# Nanobody substitutions against a RiboL-PSP-HEPN domain-containing protein

An aspartate on a helix, flanked by threonines and a glutamate, marks this site on the target, a RiboL-PSP-HEPN domain-containing protein from Alphaproteobacteria. Every structure and outcome here comes from computation, with nothing measured in a laboratory.

Target sequence: MASSRFQDLQARVKELKRMLLPSKFDPTGSYKDPLRVTTRALSFRVLTHAEVETYLEDRVLEVATTALDAWEMNKFVSVVTFHLIGFGGRATDRPPDSLHATEPNKIKQWPSKTLIDDRFSKCVSEFNKRIRLENHGIKEKNIMEMFIPIGFDMGKCDAIFLQAMSNFGEARGAVAHTSGKGHVQKAVDPKDEYTTLQKLIASLEVIDGEFDRLLNASKAPQ

Starting nanobody: QVQLQESGGGLVQPGGSLRLSCAASGFTFSIFYMGWVRQAPGEGREWVSAINAIGSTTYYADSVKGRFTIARDNVKNTLYLLMDSLKSDDTAVYYCARVKSGSSPTDFEFRYWGQGTQVTVSS

Computed backbone of the complex, before any changes:
């Protein structure tokens, strides 16, 4: 039932746990070499955040490129197509007053802006750039920027989910090496890190199902 | 218009190596999975390898695992296939192709093939 990308995410998280977290969690949170344990737990947080972010980006862009493929191959239009045109690109230009440009820089843009093939292709390319290069993180605003333009059912993103994602993004952003007030980093319990991530991964299963629904909706009928 | 141009084929002895290249144009290369497909004389097309859009995940047919390496350069819009330990069974025309988005990793579908480049492995 889970997508292959979700299964890969789960496998990567298990591998990172094996590599970075204690094999047995201490119920008291006390460990030998607490600085090493804390450093590894913070590394786990940073690396798993990257895995979750990449998973979301990959799934979102898979839906977008599937809609583009369906248009290229079959001239098929889906709700995903409409959302991408409406939200995925930059603001639309008005038609020019004339087919004959009066300014040199505008001549090269007008013909491509009248062709829906070129406009949709550019819309998906700009969305890809925004998601991969400009939209850094998994907080609520990042989720909105990724999900709305593909027509994601935002009812699947309840307040608890959005808060958990925002908390994870804030916790990832708080990782820093600081020299204030001595050498002690704030201790991090690796059990809490793993438990929090497991709950977040479990909540992504509903999200993964919605990506599959959109992917199927974006394909041309057989 | 989607255009894919393969190069780098040739005649090589068994155990030898070749590096295939594919120049892509007419589409945003960096947002699509890409792959290699081959066709031996008198046979149908057989998928060889695929790579995800950013190049972080690679896939290989069982017949080429451990011998072939797929790579991509999204700055140069170029796909590569590094072929080592070549066998006579590898003799085929090799095509660069765009993977149809949404196809399964267990059953990749390909669109927009190039003209192909001949690889011949013989003593």
């Amino acid at each position: 039932m889970a997508s292959s990308r979700f299964q890969d995410l789960q496998a990567r998280v298990k591998e990172l746990k094996r590599m970075l977290l204690p094999s047995k969690f201490d119920p008291t949170g006390s460990y030998k070499d607490p600085l090493r344990v804390t450093t590894r737990a913070l590394s786990f947080r940073v690396l798993t955040h990257a895995e979750v972010e990449t998973y979301l980006e990959d799934r979102v862009l898979e839906v977008a490129t599937t809609a583009l493929d369906a248009w290229e191959m079959n001239k098929f239009v889906s709700v995903v197509t409409f959302h991408l045109i409406g939200f995925g690109g930059r603001a639309t230009d008005r038609p020019p007053d004339s087919l004959h440009a009066t300014e040199p820089n505008k001549i090269k843009q007008w013909p491509s802006k009248t062709l829906i093939d070129d406009r949709f292709s550019k819309c998906v390319s700009e969305f890809n750039k925004r998601i991969r290069l400009e939209n850094h993180g998994i907080k609520e605003k990042n989720i909105m920027e990724m999900f709305i333009p593909i027509g994601f059912d935002m009812g699947k993103c309840d307040a608890i989910f959005l808060q958990a994602m925002s908390n994870f993004g804030e916790a990832r952003g708080a990782v820093a090496h600081t020299s204030g007030k001595g050498h002690v980093q704030k201790a991090v319990d690796p059990k809490d890190e793993y438990t929090t991530l497991q709950k977040l991964i479990a909540s992504l299963e509903v999200i993964d199902g919605e990506f599959d629904r959109l992917l199927n909706a974006s394909k041309a009928p057989q | 218009q989607v255009q894919l141009q393969e190069s780098g084929g040739g005649l090589v002895q068994p155990g030898g190596s070749l590096r295939l290249s594919c120049a892509a144009s007419g589409f945003t290369f960096s947002i699509f999975y890409m792959g290699w497909v081959r066709q031996a004389p008198g046979e149908g097309r057989e998928w060889v390898s695929a790579i995800n859009a950013i190049g972080s995940t690679t896939y290989y047919a069982d017949s080429v695992k451990g011998r072939f390496t797929i790579a991509r350069d999204n700055v140069k819009n170029t796909l590569y296939l590094l072929m080592d330990s070549l066998k006579s069974d590898d003799t085929a025309v090799y095509y660069c192709a765009r993977v149809k988005s949404g196809s399964s990793p267990t059953d990749f579908e390909f669109r927009y093939w190039g003209q192909g480049t001949q690889v011949t492995v013989s003593s």

That aspartate is target D69. Numbering runs sequentially along each chain, without an antibody scheme. Each step makes a substitution in the baseline, the best nanobody so far.

## Step 1: S101→T

Q: What does an extra methyl group at this CDR3 position do?

A: S101→T is predicted to impair binding. The serine lies against target T65 and T66, hydrogen-bonds to T65 and D69, and also makes a backbone bond to D69. With threonine, the nanobody cannot be placed reliably, perhaps because branching disturbs this close fit.

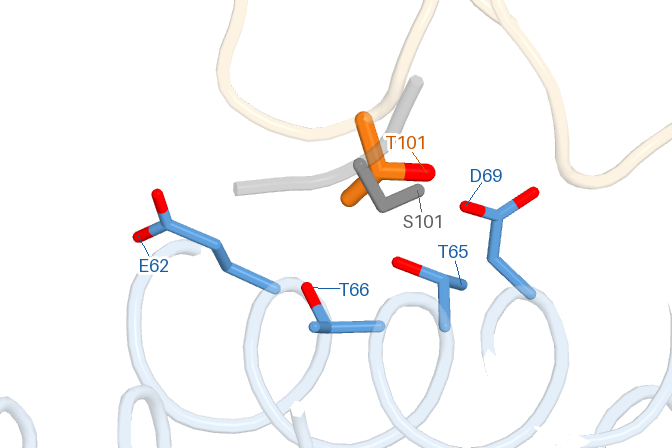
S101→T beside target E62, T65, T66 and D69, with the old side chain gray, the new one orange and target residues blue. Dashes in these pictures mark polar contacts in a single prediction; the text goes by what most predictions agree on, which may be fewer bonds.

## Step 2: G102→H

Q: How does histidine fare in place of the neighboring glycine?

A: G102→H underperforms in silico. Glycine forms a backbone hydrogen bond to target T66, whereas the variant has no dependable pose. The ring may be too bulky so near the helix.

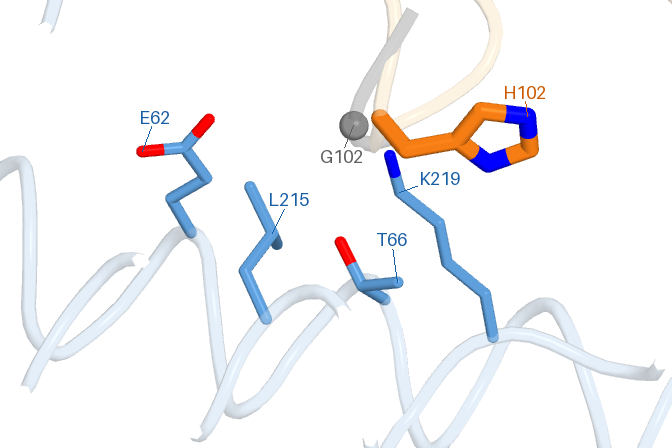
G102→H beside target E62, T66, L215 and K219.

## Step 3: S101→K

Q: What follows from a positive charge at position 101?

A: S101→K is expected to reduce affinity. Lysine could in principle pair with target D69, but no convincing complex emerges. It is probably too long to reproduce serine's short-range hydrogen bonds.

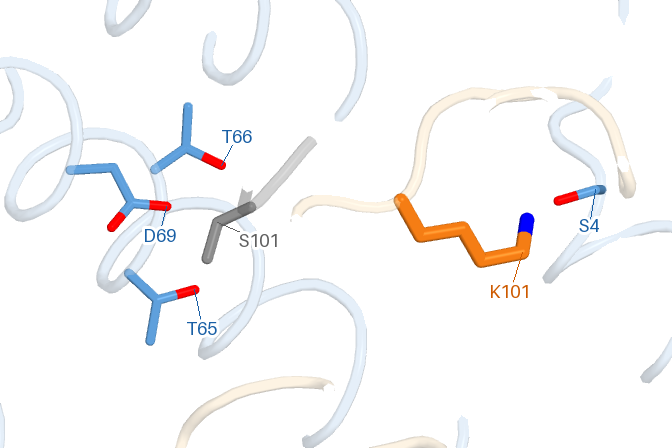
S101→K laid onto the baseline pose, near target S4, T65, T66 and D69.

## Step 4: R98→G

Q: What happens when this side chain at the base of CDR3 is removed?

A: R98→G is predicted to impair binding. Arginine forms salt bridges with target D69 and E72. Glycine cannot, which plausibly explains why the variant's placement is uncertain.

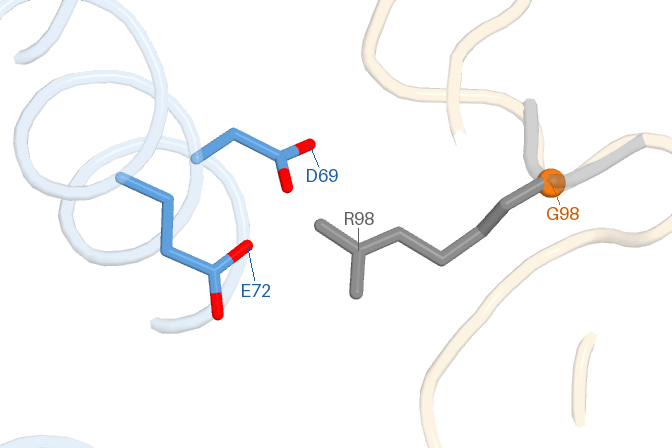
R98→G laid onto the baseline pose, near target D69 and E72.

## Step 5: R111→I

Q: How does a hydrocarbon side chain compare with arginine late in CDR3?

A: R111→I outperforms the baseline in silico by a wide margin and is carried forward. Arginine rests on target M73, while isoleucine rests on both M73 and D69. A compact, nonpolar group likely suits the methionine better than a charged one that makes no salt bridge to the target.

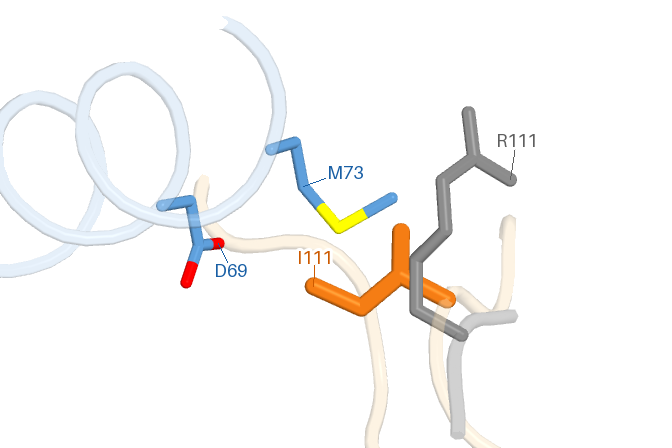
R111→I beside target D69 and M73.

## Step 6: T28→N

Q: What does exchanging one polar residue for another do in CDR1?

A: T28→N leaves predicted binding about the same, so the baseline keeps threonine. Both residues hydrogen-bond to target S125. Only threonine also packs against it, which appears to matter little.

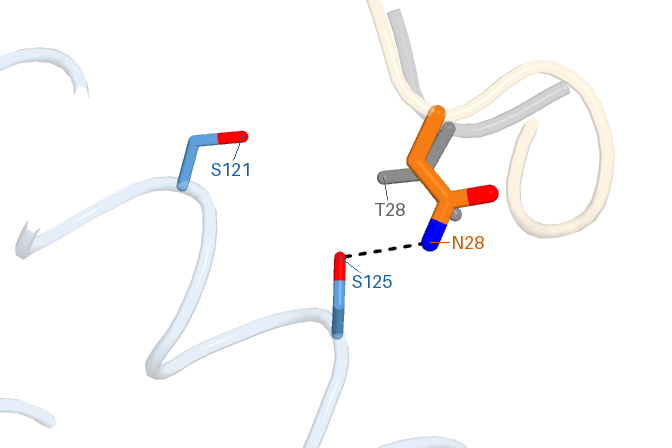
T28→N beside target S121 and S125.

## Step 7: P105→L

Q: How does leucine compare with proline in the middle of CDR3?

A: P105→L is expected to enhance affinity and joins the baseline. Proline only grazes target S4, whereas leucine settles against target R5, possibly using the hydrocarbon stretch of that side chain. Binder I31 also gains contact with target S125.

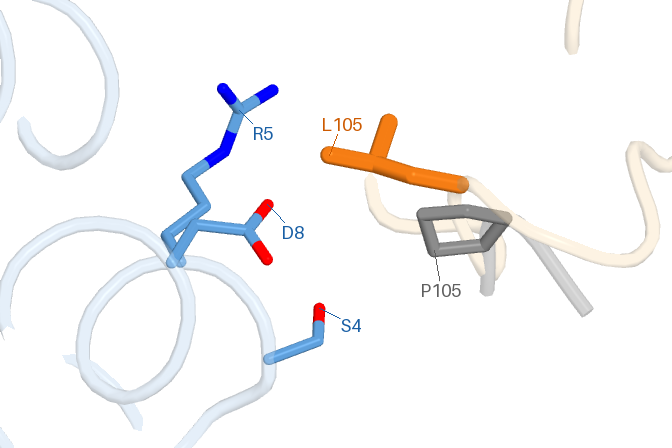
P105→L beside target S4, R5 and D8.

## Step 8: S101→R

Q: What does arginine do at position 101?

A: S101→R is predicted to impair binding severely. Serine holds its bonds to target T65 and D69, now with a backbone bond to T66 too. The variant yields no trustworthy pose, suggesting that arginine, like lykewise long lysine, does not fit.

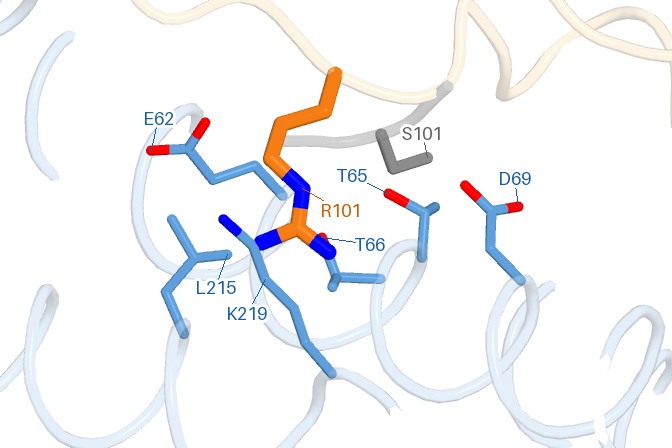
S101→R laid onto the baseline pose, near target E62, T65, T66 and D69.

## Step 9: G102→S

Q: What does a small polar side chain do at position 102?

A: G102→S is predicted to improve binding and is kept. In this baseline, glycine merely brushes target E62, T66, L215 and K219. Serine makes a backbone hydrogen bond to T66 and nestles against L215 and K219. Binder L105 gains a backbone bond to target S4, while binder S101 loses its own to T66. Serine seems to fill a space too small for histidine.

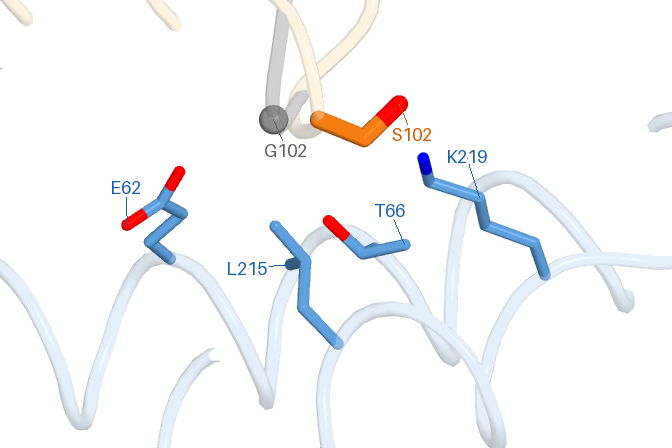
G102→S beside target E62, T66, L215 and K219.

## Step 10: F32→Y

Q: What comes of adding a hydroxyl to this CDR1 ring?

A: F32→Y underperforms in silico. Phenylalanine sits against target T65 and L68, but tyrosine only skims these and nearby D69 and E72. Binder Y112 also loses its hydrogen bond to E72. The hydroxyl may push the ring off its largely nonpolar seat.

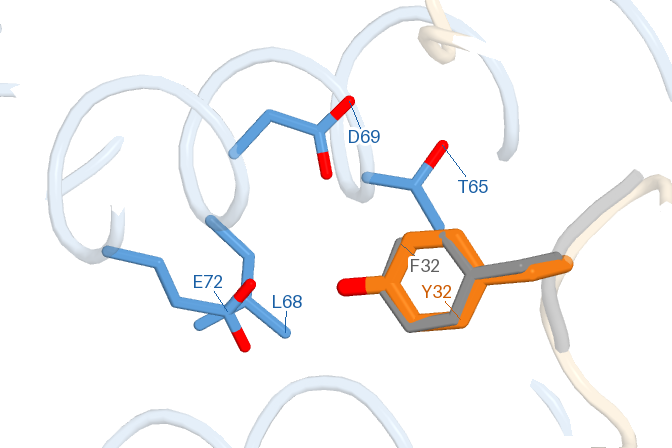
F32→Y beside target T65, L68, D69 and E72.

## Step 11: R98→N

Q: How does a neutral amide fare at position 98?

A: R98→N is expected to reduce affinity sharply. Arginine bridges to target D69 and E72, and without it the complex again cannot be modelled with confidence. Polarity alone apparently cannot replace its charge and reach.

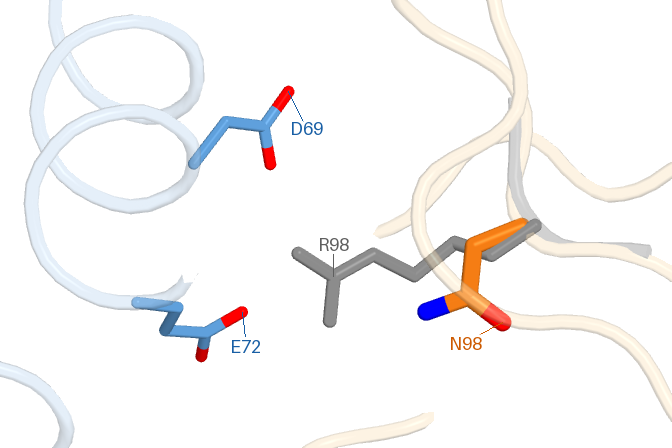
R98→N laid onto the baseline pose, near target D69 and E72.

## Step 12: V99→A

Q: What does shortening this CDR3 side chain do?

A: V99→A underperforms heavily in silico, with no reliable pose. Valine has only marginal contact with target D69, so the contacts do not explain the result. It may support the loop's shape.

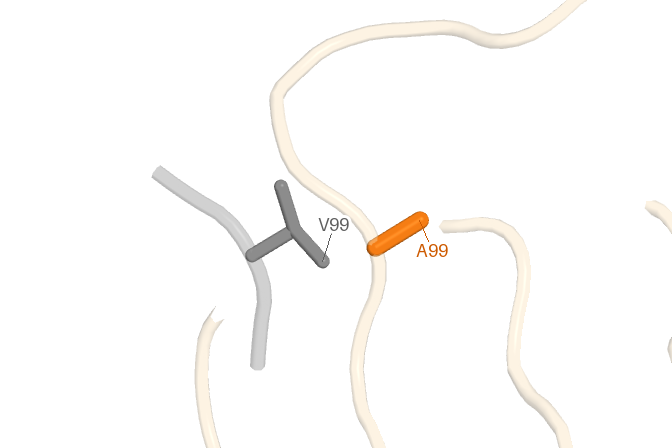
V99→A, with no target residue close enough to be drawn.

## Step 13: S101→T

Q: How does threonine fare in a baseline carrying S102, L105 and I111?

A: S101→T is predicted to impair binding greatly. Threonine retains serine's contacts and adds packing on target E62, while binder I111 regains a lapsed contact with target M73. However, binder S102, L105 and Y112 lose their hydrogen bonds to target T66, S4 and E72, respectively. The methyl group may shift the whole loop.

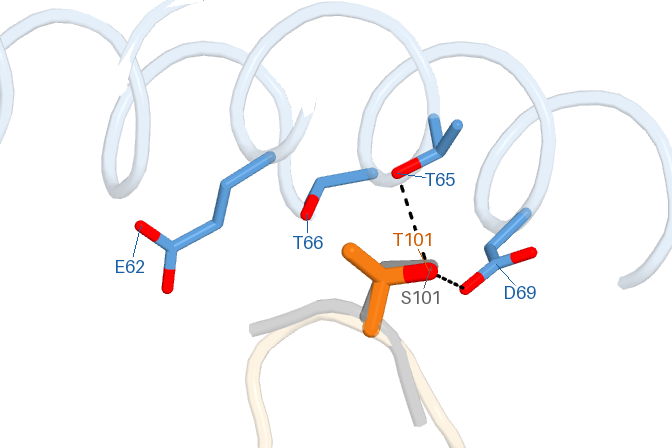
S101→T beside target E62, T65, T66 and D69.

## Step 14: S101→R

Q: How does arginine fare with binder S102 beside it?

A: S101→R is again expected to reduce affinity steeply. Serine's network with target T65, T66 and D69 gives way to an uncertain pose, consistent with too little room.

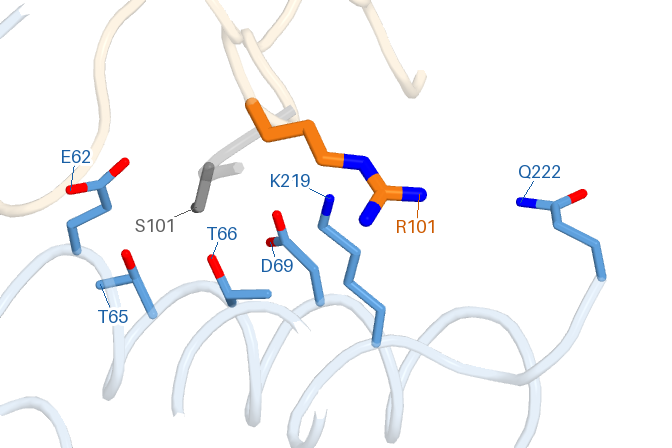
S101→R laid onto the baseline pose, near target E62, T65, T66, D69, K219 and Q222.

## What this target wants from a binder

The best design carries G102→S/P105→L/R111→I. It far outperforms the start in silico, and its interface is predicted with confidence.

Final nanobody: QVQLQESGGGLVQPGGSLRLSCAASGFTFSIFYMGWVRQAPGEGREWVSAINAIGSTTYYADSVKGRFTIARDNVKNTLYLLMDSLKSDDTAVYYCARVKSSSSLTDFEFIYWGQGTQVTVSS

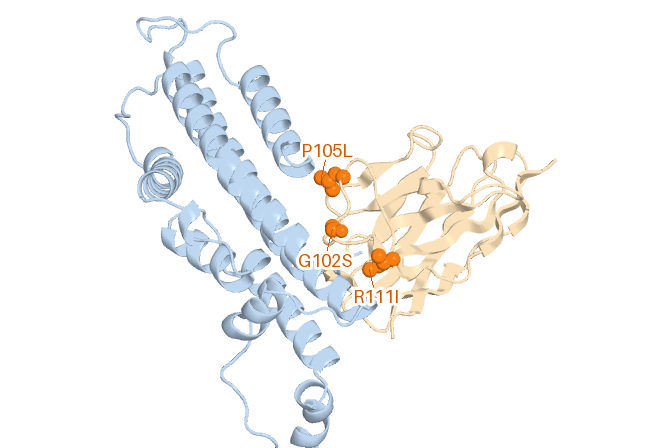
The final complex, with the target pale blue, the binder pale orange and side chains that differ from the start as orange spheres.

The predictions favor a CDR3 fitted closely around target D69. Binder R98 supplies a long, positive side chain for target D69 and E72, and binder S101 a small, unbranched hydrogen-bonding one for target T65 and D69.

Around this core, they favor serine at binder position 102, aliphatic side chains at 105 and 111, and phenylalanine at 32 against target T65 and L68. Binder I31, Y33 and Y112 also contact the target, though no step varies them. Position 28 accepts threonine or asparagine.

The changes to avoid, as modelled, are larger side chains at 101, loss of the arginine at 98, histidine at 102, tyrosine at 32 and alanine at 99. Although the site is acidic, positive charge appears useful only where it has the room and reach to pair with a carboxylate.